# Substitutions in a nanobody against an archaeal protein adenylyltransferase

A largely helical site that mixes greasy and aromatic side chains with charged ones poses a chemical problem: a binder must cover the nonpolar surface without stranding polar groups away from water. Here that site belonged to a protein adenylyltransferase from Methanomicrobiales (possibly one domain of it), and the binder was a nanobody. All structures and outcomes were computed, and no predicted effect on binding was checked by experiment.

Target: MVSIAVTTIIRKGRGGEDLRRLEEHLTILRESFGVRRIGIFGSVARGEETPASDIDILVEFARGRATFQNFMSLIAYLEDLFGRKVDVVTTGGIDPYLRPYTLREVIWCEA

Starting nanobody: QVQLVESGGGLVQAGGSLRLSCAASGSTGRFHIMGWYRQAPGKQREVVATSFRSGFTKYADSVKGRFTISRDNDKNTVDLQMNNLKPEDTADYYCRAISISRGSGPEEYWGQGTQVTVSS

Predicted complex (target, then binder):
């Protein structure tokens, strides 16, 4: 879990705007796409993003909702939301070599 | 100002068909999600069918194979073709649309509903 100090830095920068936009849509993400948890990792979570950076998204689907159709619909929605490419990874699909680093850096949207 | 107006409801015998239509009017452009919901007397509102701008559709298990959702982006309409209707399909049917706006959360719109009654 990211420390309070790192979360504060992210919420003040450009990554904070991306996270805020994601949080504004949480009800739709849960209801229409079966999202249990969703968060940002990678360059945005580290405060290293540029305006052209892809947004790395980590998602956990509710039981039974991790379908190909649901995943593709979510990607299309998120790309429209951010106006740029997103890279979406499921919690079960994290590269095992990167898993501990990804989970340590991810900033989850709050309820 | 966006308004969703449903039409096509009515009384039909079991086994029959109806086509519901929902037209959006106002200044808004595109909707990311359009769908149909229903509420039977004494029950909670439930999703019936959803159409995503990506082209994917989803259906409640109770209507799969009998109902078909379609949309016309040029006319800003979404239709629900209901075949092989059953008394259990009796409900008020509502159109829902969602658009993404910059700088705020999603914009959600609901129609006023159209009644469908299926007699046995």
């Amino acid at each position: 879990m990211v420390s309070i100090a790192v979360t504060t830095i992210i919420r003040k920068g450009r990554g904070g705007e991306d996270l805020r936009r994601l949080e504004e849509h949480l009800t739709i993400l849960r209801e229409s796409f079966g999202v249990r948890r969703i968060g940002i990792f990678g360059s945005v979570a580290r405060g290293e993003e540029t305006p052209a950076s892809d947004i790395d998204i980590l998602v956990e689907f509710a039981r039974g909702r991790a379908t190909f159709q649901n995943f593709m619909s979510l990607i299309a929605y998120l790309e429209d939301l951010f106006g740029r490419k997103v890279d979406v990874v499921t919690t079960g699909g994290i590269d095992p070599y990167l898993r501990p680093y990804t989970l340590r850096e991810v900033i989850w949207c709050e309820a | 100002q966006v308004q969703l107006v449903e039409s096509g409801g009515g009384l039909v015998q079991a086994g029959g068909s109806l086509r519901l239509s929902c037209a959006a009017s106002g200044s808004t452009g595109r909707f990311h999600i359009m769908g149909w919901y229903r509420q039977a007397p004494g029950k909670q509102r439930e999703v019936v069918a959803t159409s995503f701008r990506s082209g994917f559709t989803k259906y409640a298990d109770s209507v799969k194979g009998r109902f078909t959702i379609s949309r016309d982006n040029d006319k800003n309409t979404v239709d629900l073709q209901m075949n092989n209707l059953k008394p259990e399909d009796t409900a008020d049917y509502y159109c829902r649309a969602i658009s993404i706006s910059r700088g705020s959360g999603p914009e959600e719109y609901w129609g006023q509903g159209t009644q469908v009654t299926v007699s046995s």

Numbering ran sequentially along each chain, not by an antibody scheme. Each round altered the nanobody and was compared with the working design, the best up to that point.

## Round 1: p.Arg96Tyr

With p.Arg96Tyr in CDR3, the modelled interface deteriorated. Arginine had formed a salt bridge with target Glu31, which neutral tyrosine cannot do, and the variant found no reliable binding position.

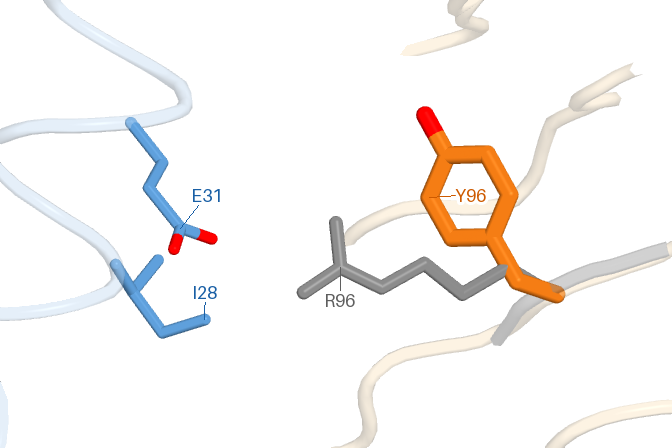
The variant p.Arg96Tyr is overlaid on the earlier pose, with the old side chain gray, the new one orange and target Ile28 and Glu31 blue. These views use one predicted model apiece and draw its polar contacts as dashes; the description keeps to bonds found in a majority of the models.

## Round 2: p.Ser104Val

The CDR3 substitution p.Ser104Val scored below the working design. Serine had only grazed target Glu24 and His25, and the valine variant could not be placed with confidence. Such faint contacts did not explain the loss.

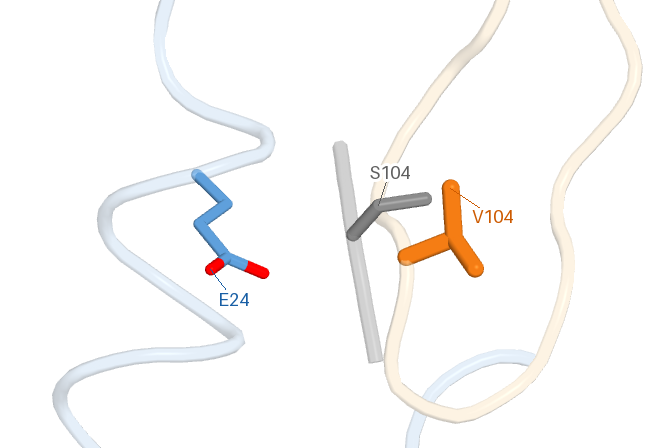
The variant p.Ser104Val is overlaid on the earlier pose beside target Glu24.

## Round 3: p.Arg96Phe

In CDR3, p.Arg96Phe was computed to be unfavorable, and the pose became uncertain. Two different aromatic rings had now fared worse than arginine, suggesting that its positive charge opposite target Glu31 mattered.

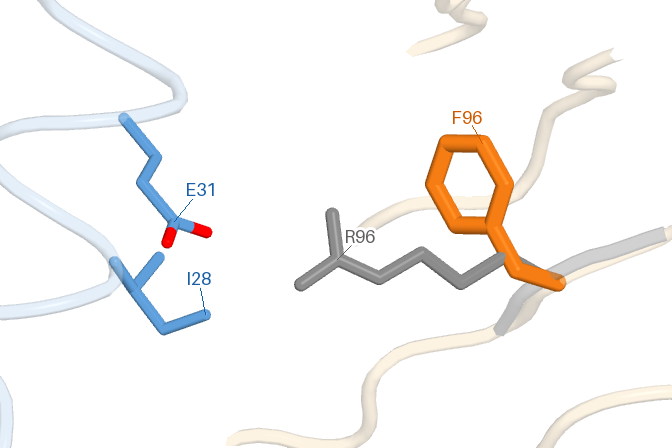
The variant p.Arg96Phe is overlaid on the earlier pose near target Ile28 and Glu31.

## Round 4: p.Ile33Phe and p.Arg53Glu

Together, p.Ile33Phe (CDR1) and p.Arg53Glu (CDR2) scored below the working design, with no dependable pose. The isoleucine had packed against target Phe33, and the arginine had paired with target Asp80. Either a bulkier side chain or an acid facing an acid could have been responsible.

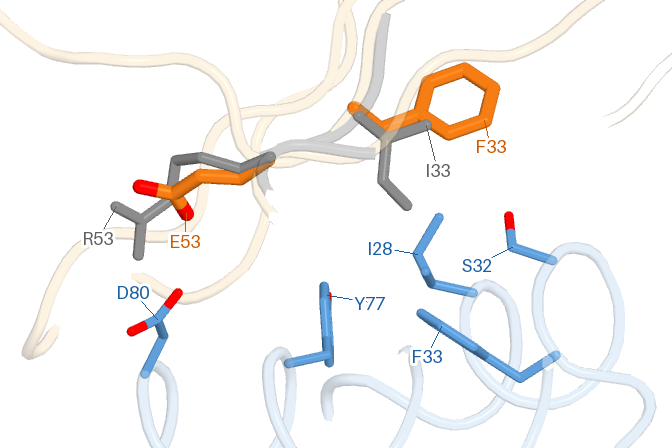
The variant with p.Ile33Phe and p.Arg53Glu is overlaid on the earlier pose near target Phe33 and Asp80.

## Round 5: p.Lys58Asn

The modelled interface improved with p.Lys58Asn in CDR2, which entered the working design. Lysine had hydrogen-bonded to target Asn70 and the backbone of target Ser32, but lay close to the like charge of target Arg65. Neutral asparagine merely brushed Arg65 and Asn70, so relief from repulsion probably outweighed the lost bonds.

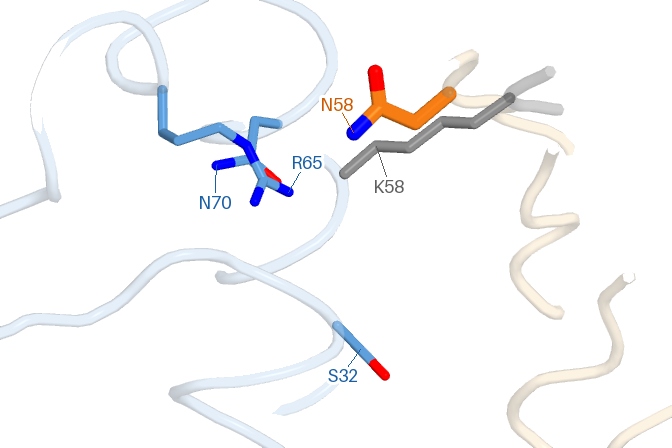
Substitution p.Lys58Asn is shown with target Ser32, Arg65 and Asn70.

## Round 6: p.Ile33Thr and p.Ser54Asn

Combining p.Ile33Thr (CDR1) with p.Ser54Asn (CDR2) was computed to be strongly unfavorable, leaving the pose unresolved. The isoleucine had rested against target Phe33 and Tyr77, while the serine scarcely reached target Ser73. Smaller, polar threonine may have suited those rings poorly, though its effect was not isolated.

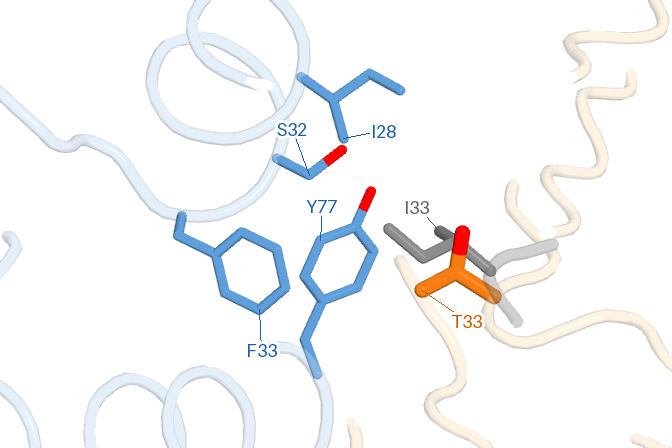
Substitution p.Ile33Thr is shown with target Phe33 and Tyr77.

## Round 7: p.Ile33Leu and p.Asn58Val

With p.Ile33Leu (CDR1) and p.Asn58Val (CDR2), the modelled interface deteriorated sharply, and no credible pose emerged. Leucine kept the greasiness but changed the shape that had met target Phe33 and Tyr77. Valine removed a polar amide near target Arg65 and Asn70. Either could have mattered.

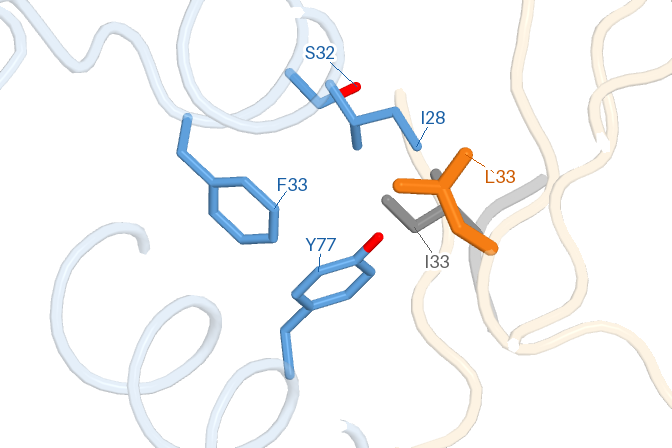
Substitution p.Ile33Leu is shown with target Phe33 and Tyr77.

## Round 8: p.Ile33His, p.Ser54Ile and p.Ile98Phe

The trio of p.Ile33His (CDR1), p.Ser54Ile (CDR2) and p.Ile98Phe (CDR3) scored far below the working design and could not be positioned reliably. Rings replaced the isoleucines that had packed on target Phe33, Tyr77 and Ile28, and a hydroxyl near target Ser73 was lost. Every variant lacking binder Ile33 had fared worse, but each had carried other substitutions.

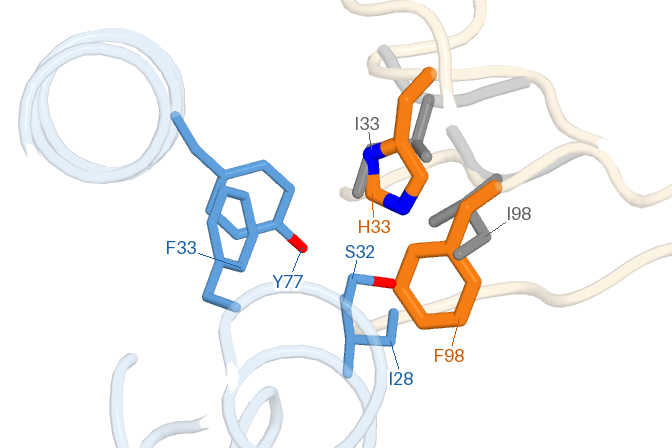
The variant with p.Ile33His and p.Ile98Phe is overlaid on the earlier pose near target Ile28, Phe33 and Tyr77.

## Round 9: p.Phe56Gly and p.Gly105Pro

The pair p.Phe56Gly (CDR2) and p.Gly105Pro (CDR3) scored above the working design, and both were kept. Glycine gave up the ring's packing on target Gln69, Met72 and Ser73, while proline only skimmed target Glu24. Elsewhere, binder Tyr37 gained a hydrogen bond to target Glu31, and binder Asn58 and Arg102 settled against target Arg65 and Phe82, respectively. Less bulk or a stiffer CDR3 may have allowed better seating.

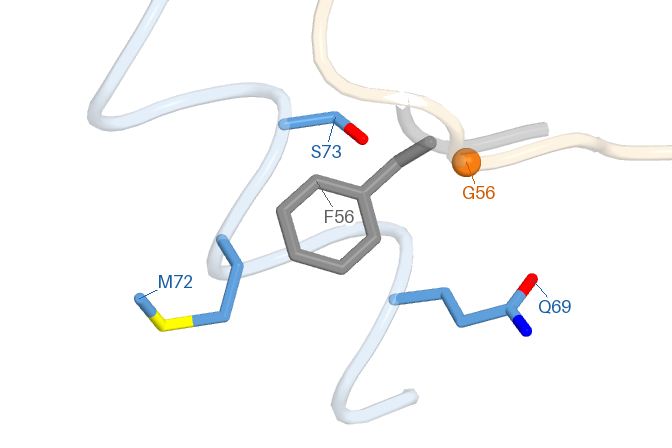
Substitution p.Phe56Gly is shown with target Gln69, Met72 and Ser73.

## Round 10: p.Phe52Tyr and p.Asn58Thr

In CDR2, p.Phe52Tyr with p.Asn58Thr was computed to be unfavorable. Tyrosine retained the packing on target Ser32, Phe33 and Ser73 and added hydrogen bonds to Arg65 and the Ser32 backbone. Binder His32 also bonded to target Asp80. However, threonine lost asparagine's packing on target Arg65 and bond to Asn70, and binder Tyr37 released target Glu31. The new bonds apparently did not compensate.

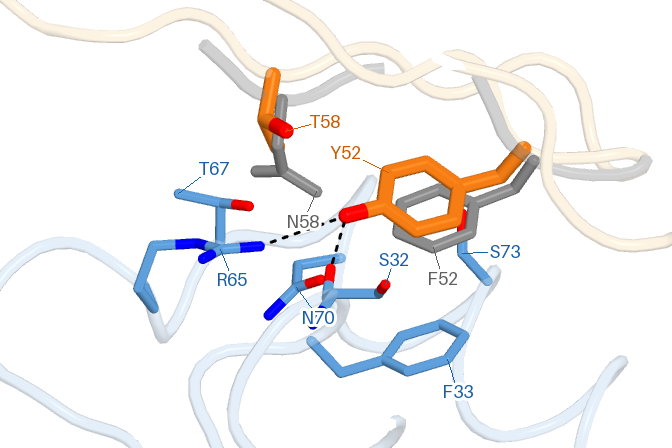
Substitutions p.Phe52Tyr and p.Asn58Thr are shown with target Ser32, Phe33, Arg65, Asn70 and Ser73.

## Round 11: p.Phe31Leu

The modelled interface deteriorated with p.Phe31Leu in CDR1. Neither side chain touched the target consistently, yet binder Ser54 lost a hydrogen bond to target Ser73, and the packing on target Arg65 and Phe82 disappeared. The ring may have supported the loops indirectly.

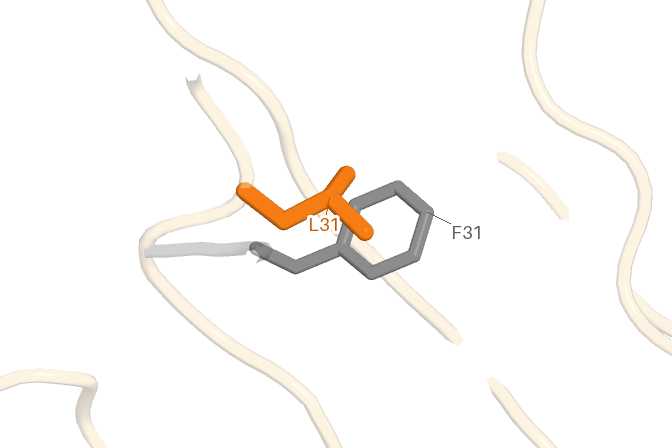
Substitution p.Phe31Leu is shown, with no target residue near enough to be drawn.

## Round 12: p.Phe52Ala

The CDR2 substitution p.Phe52Ala scored about level with the working design and was not adopted. Alanine kept contact with target Phe33 but not Ser32 or Ser73. Neighbors seemed to compensate: binder Ile33 packed on target Ser32, binder Thr50 bonded to its backbone, and binder Tyr37 packed on target Glu31.

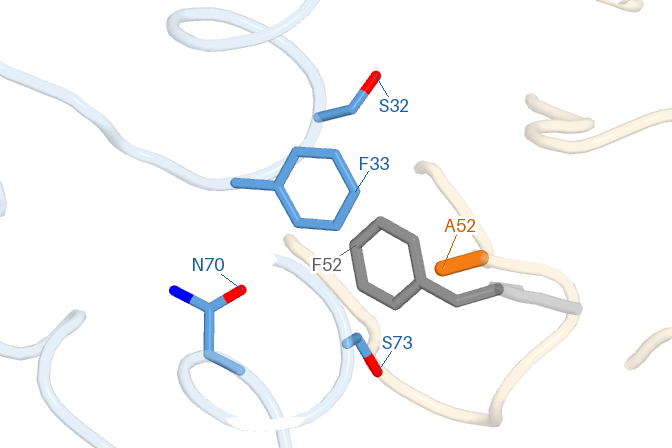
Substitution p.Phe52Ala is shown with target Ser32, Phe33 and Ser73.

## Round 13: p.Phe52Tyr and p.Pro106Gly

Pairing p.Phe52Tyr (CDR2) with p.Pro106Gly (CDR3) scored far below the working design, without a trustworthy pose. Proline had lain against target His25 and Ile28, and glycine offers neither its surface nor its rigidity. Tyrosine had still given a pose in round 10, which cast suspicion on the glycine without proving it responsible.

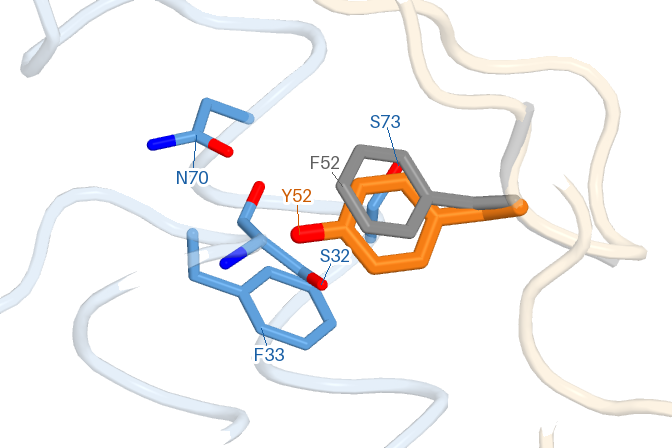
The variant with p.Phe52Tyr is overlaid on the earlier pose near target Ser32, Phe33 and Ser73.

## Round 14: p.Phe52Leu, p.Arg53Tyr and p.Gly103Ser

With p.Phe52Leu and p.Arg53Tyr in CDR2 and p.Gly103Ser in CDR3, the modelled interface deteriorated. Leucine held target Phe33 and Ser73 but not Ser32, and binder Ile33 slipped off target Phe33. Tyrosine forfeited the salt bridge to target Asp80, a plausible cost, while serine lost glycine's fleeting contact with target Arg21.

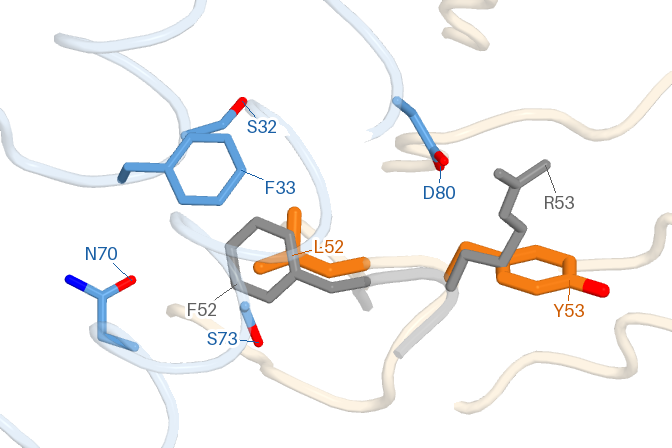
Substitutions p.Phe52Leu and p.Arg53Tyr are shown with target Ser32, Phe33, Ser73 and Asp80.

## Round 15: p.Phe52Leu and p.Pro105Gly

Taken together, p.Phe52Leu (CDR2) and p.Pro105Gly (CDR3) were computed to be strongly unfavorable, and the placement became doubtful. Leucine replaced the ring beside target Phe33. The proline had hardly touched target Glu24, so any cost of restoring glycine probably came through loop flexibility.

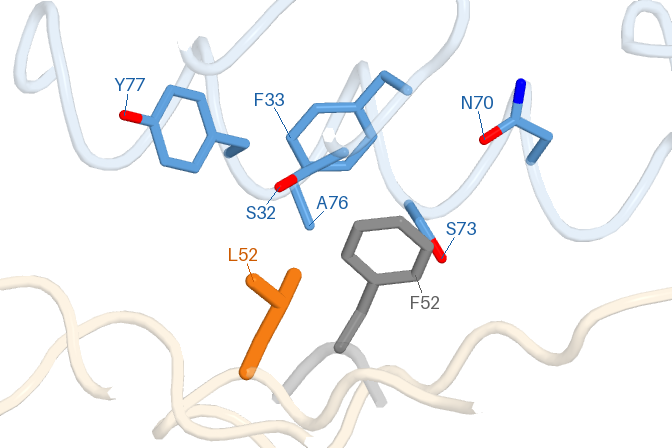
Substitution p.Phe52Leu is shown with target Ser32, Phe33 and Ser73.

## Round 16: p.Glu108Ile

Alone, p.Glu108Ile in CDR3 scored far below the working design. Isoleucine packed on target Ile28, as glutamate had, but binder Tyr37 lost its bond to target Glu31 and binder Arg53 its salt bridge to target Asp80. The damage appeared to be indirect, perhaps through a shift in the nanobody's seating.

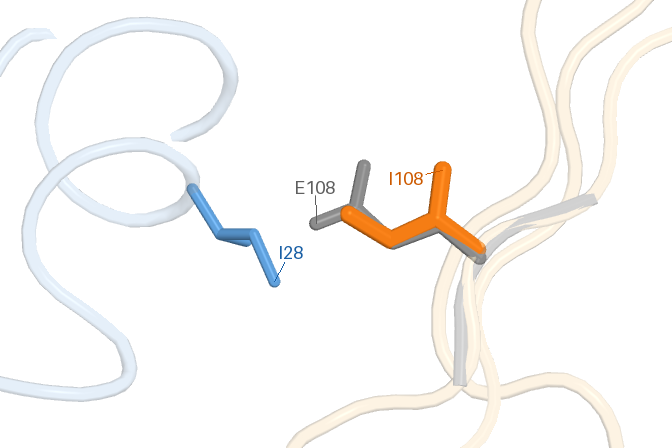
Substitution p.Glu108Ile is shown with target Ile28.

## Round 17: p.Phe52Thr, p.Glu107Arg and p.Glu108Ile

The combination of p.Phe52Thr (CDR2) with p.Glu107Arg and p.Glu108Ile (CDR3) was computed to be unfavorable. Threonine retained target Phe33 and Ser73, position 107 stayed out of steady contact, and position 108 left target Ile28. Gains elsewhere, including a backbone bond from binder Gly55 to target Gln69, were not enough. Round 16 made p.Glu108Ile a likely contributor.

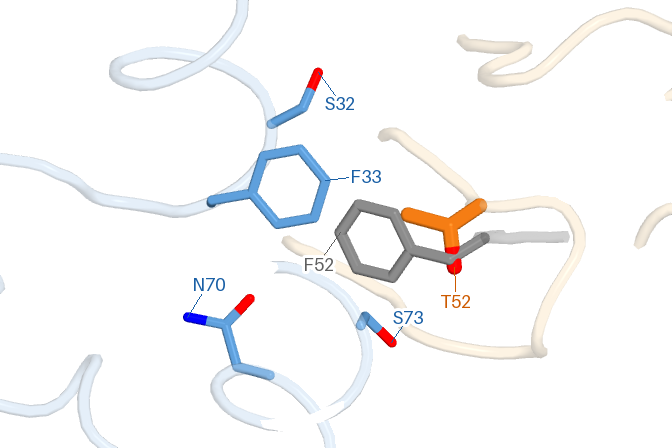
Substitution p.Phe52Thr is shown with target Ser32, Phe33 and Ser73.

## Round 18: p.Gly29Pro, p.His32Asn and p.Phe52Ala

With p.Gly29Pro and p.His32Asn in CDR1 and p.Phe52Ala in CDR2, the modelled interface improved, and all were carried forward. Asparagine kept histidine's packing on target Tyr77 and hydrogen-bonded to target Asp80. Proline made no lasting contact but may have steadied CDR1, while alanine touched only target Phe33.

Binder Ile33 gained target Ser32, and framework Tyr37 and Val47 closed on target Glu31, although packing on target Arg65, Phe82 and Gly83 was lost. Alanine alone had been neutral, so the gain presumably required one or both CDR1 substitutions.

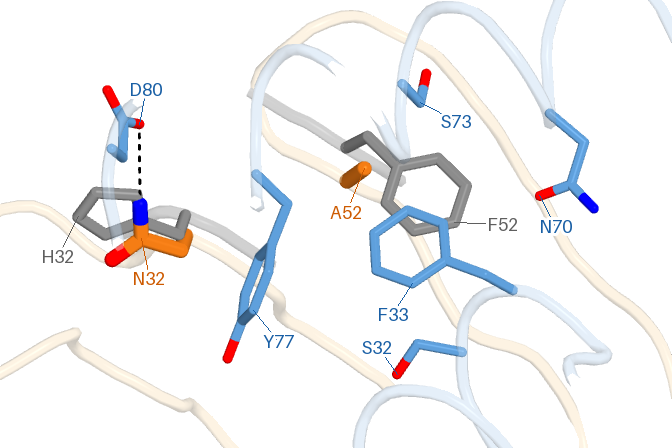
Substitutions p.Phe52Ala and p.His32Asn are shown with target Ser32, Phe33, Tyr77 and Asp80.

## Round 19: p.Pro29Gly, p.Ala52Ile and p.Glu108Leu

The set p.Pro29Gly (CDR1), p.Ala52Ile (CDR2) and p.Glu108Leu (CDR3) scored far below the working design and yielded no convincing pose. Only the alanine had been in steady contact, with target Phe33. Crowding there, a looser CDR1 or the loss of glutamate could each have contributed.

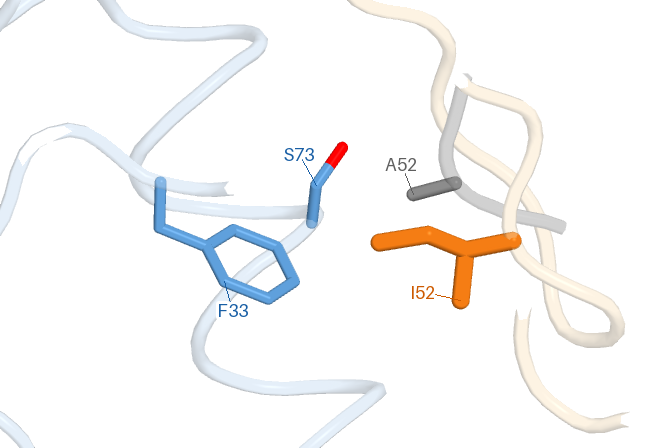
Substitution p.Ala52Ile is shown with target Phe33 and Ser73.

## The final design

The best design came from round 18 and carried p.Gly29Pro, p.His32Asn, p.Phe52Ala, p.Phe56Gly, p.Lys58Asn and p.Gly105Pro. It scored far above the start, with moderate confidence in its predicted interface.

Final nanobody: QVQLVESGGGLVQAGGSLRLSCAASGSTPRFNIMGWYRQAPGKQREVVATSARSGGTNYADSVKGRFTISRDNDKNTVDLQMNNLKPEDTADYYCRAISISRGSPPEEYWGQGTQVTVSS

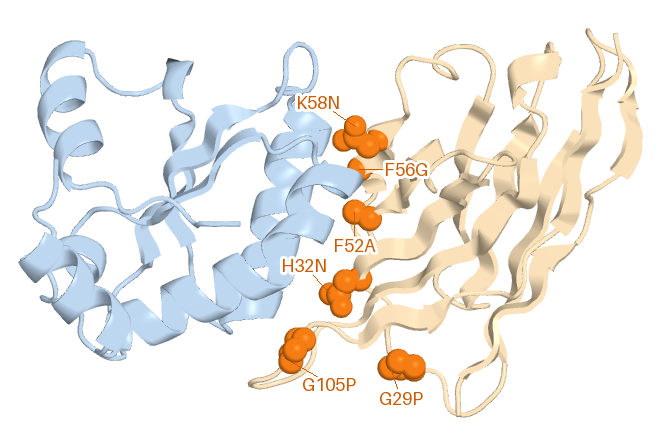
The final complex is shown with the target pale blue, the binder pale orange and side chains differing from the start as orange spheres.

## What the target asked of a binder

The predictions favored a nonpolar core, with binder Ile33, Ile98, Ile100 and Pro106 covering target His25, Ile28, Phe33, Tyr77 and Leu81. Around it, they favored complementary polar groups. Binder Arg96 supplied a positive charge and Tyr37 a hydroxyl for target Glu31, while binder Asn32 offered an amide to target Asp80. Target Arg65 was met by neutral Asn58 and acidic Asp61 of the binder, although framework Lys64 remained a nearby like charge.

Small residues sufficed at binder positions 52 and 56, and prolines at 29 and 105 accompanied gains, though only in combinations. The predictions argued against aromatics at 96, lysine at 58, valine at 104, leucine at 31 and a greasy replacement for Glu108. More tentatively, they argued against replacing binder Ile33, Arg53 or the CDR3 prolines.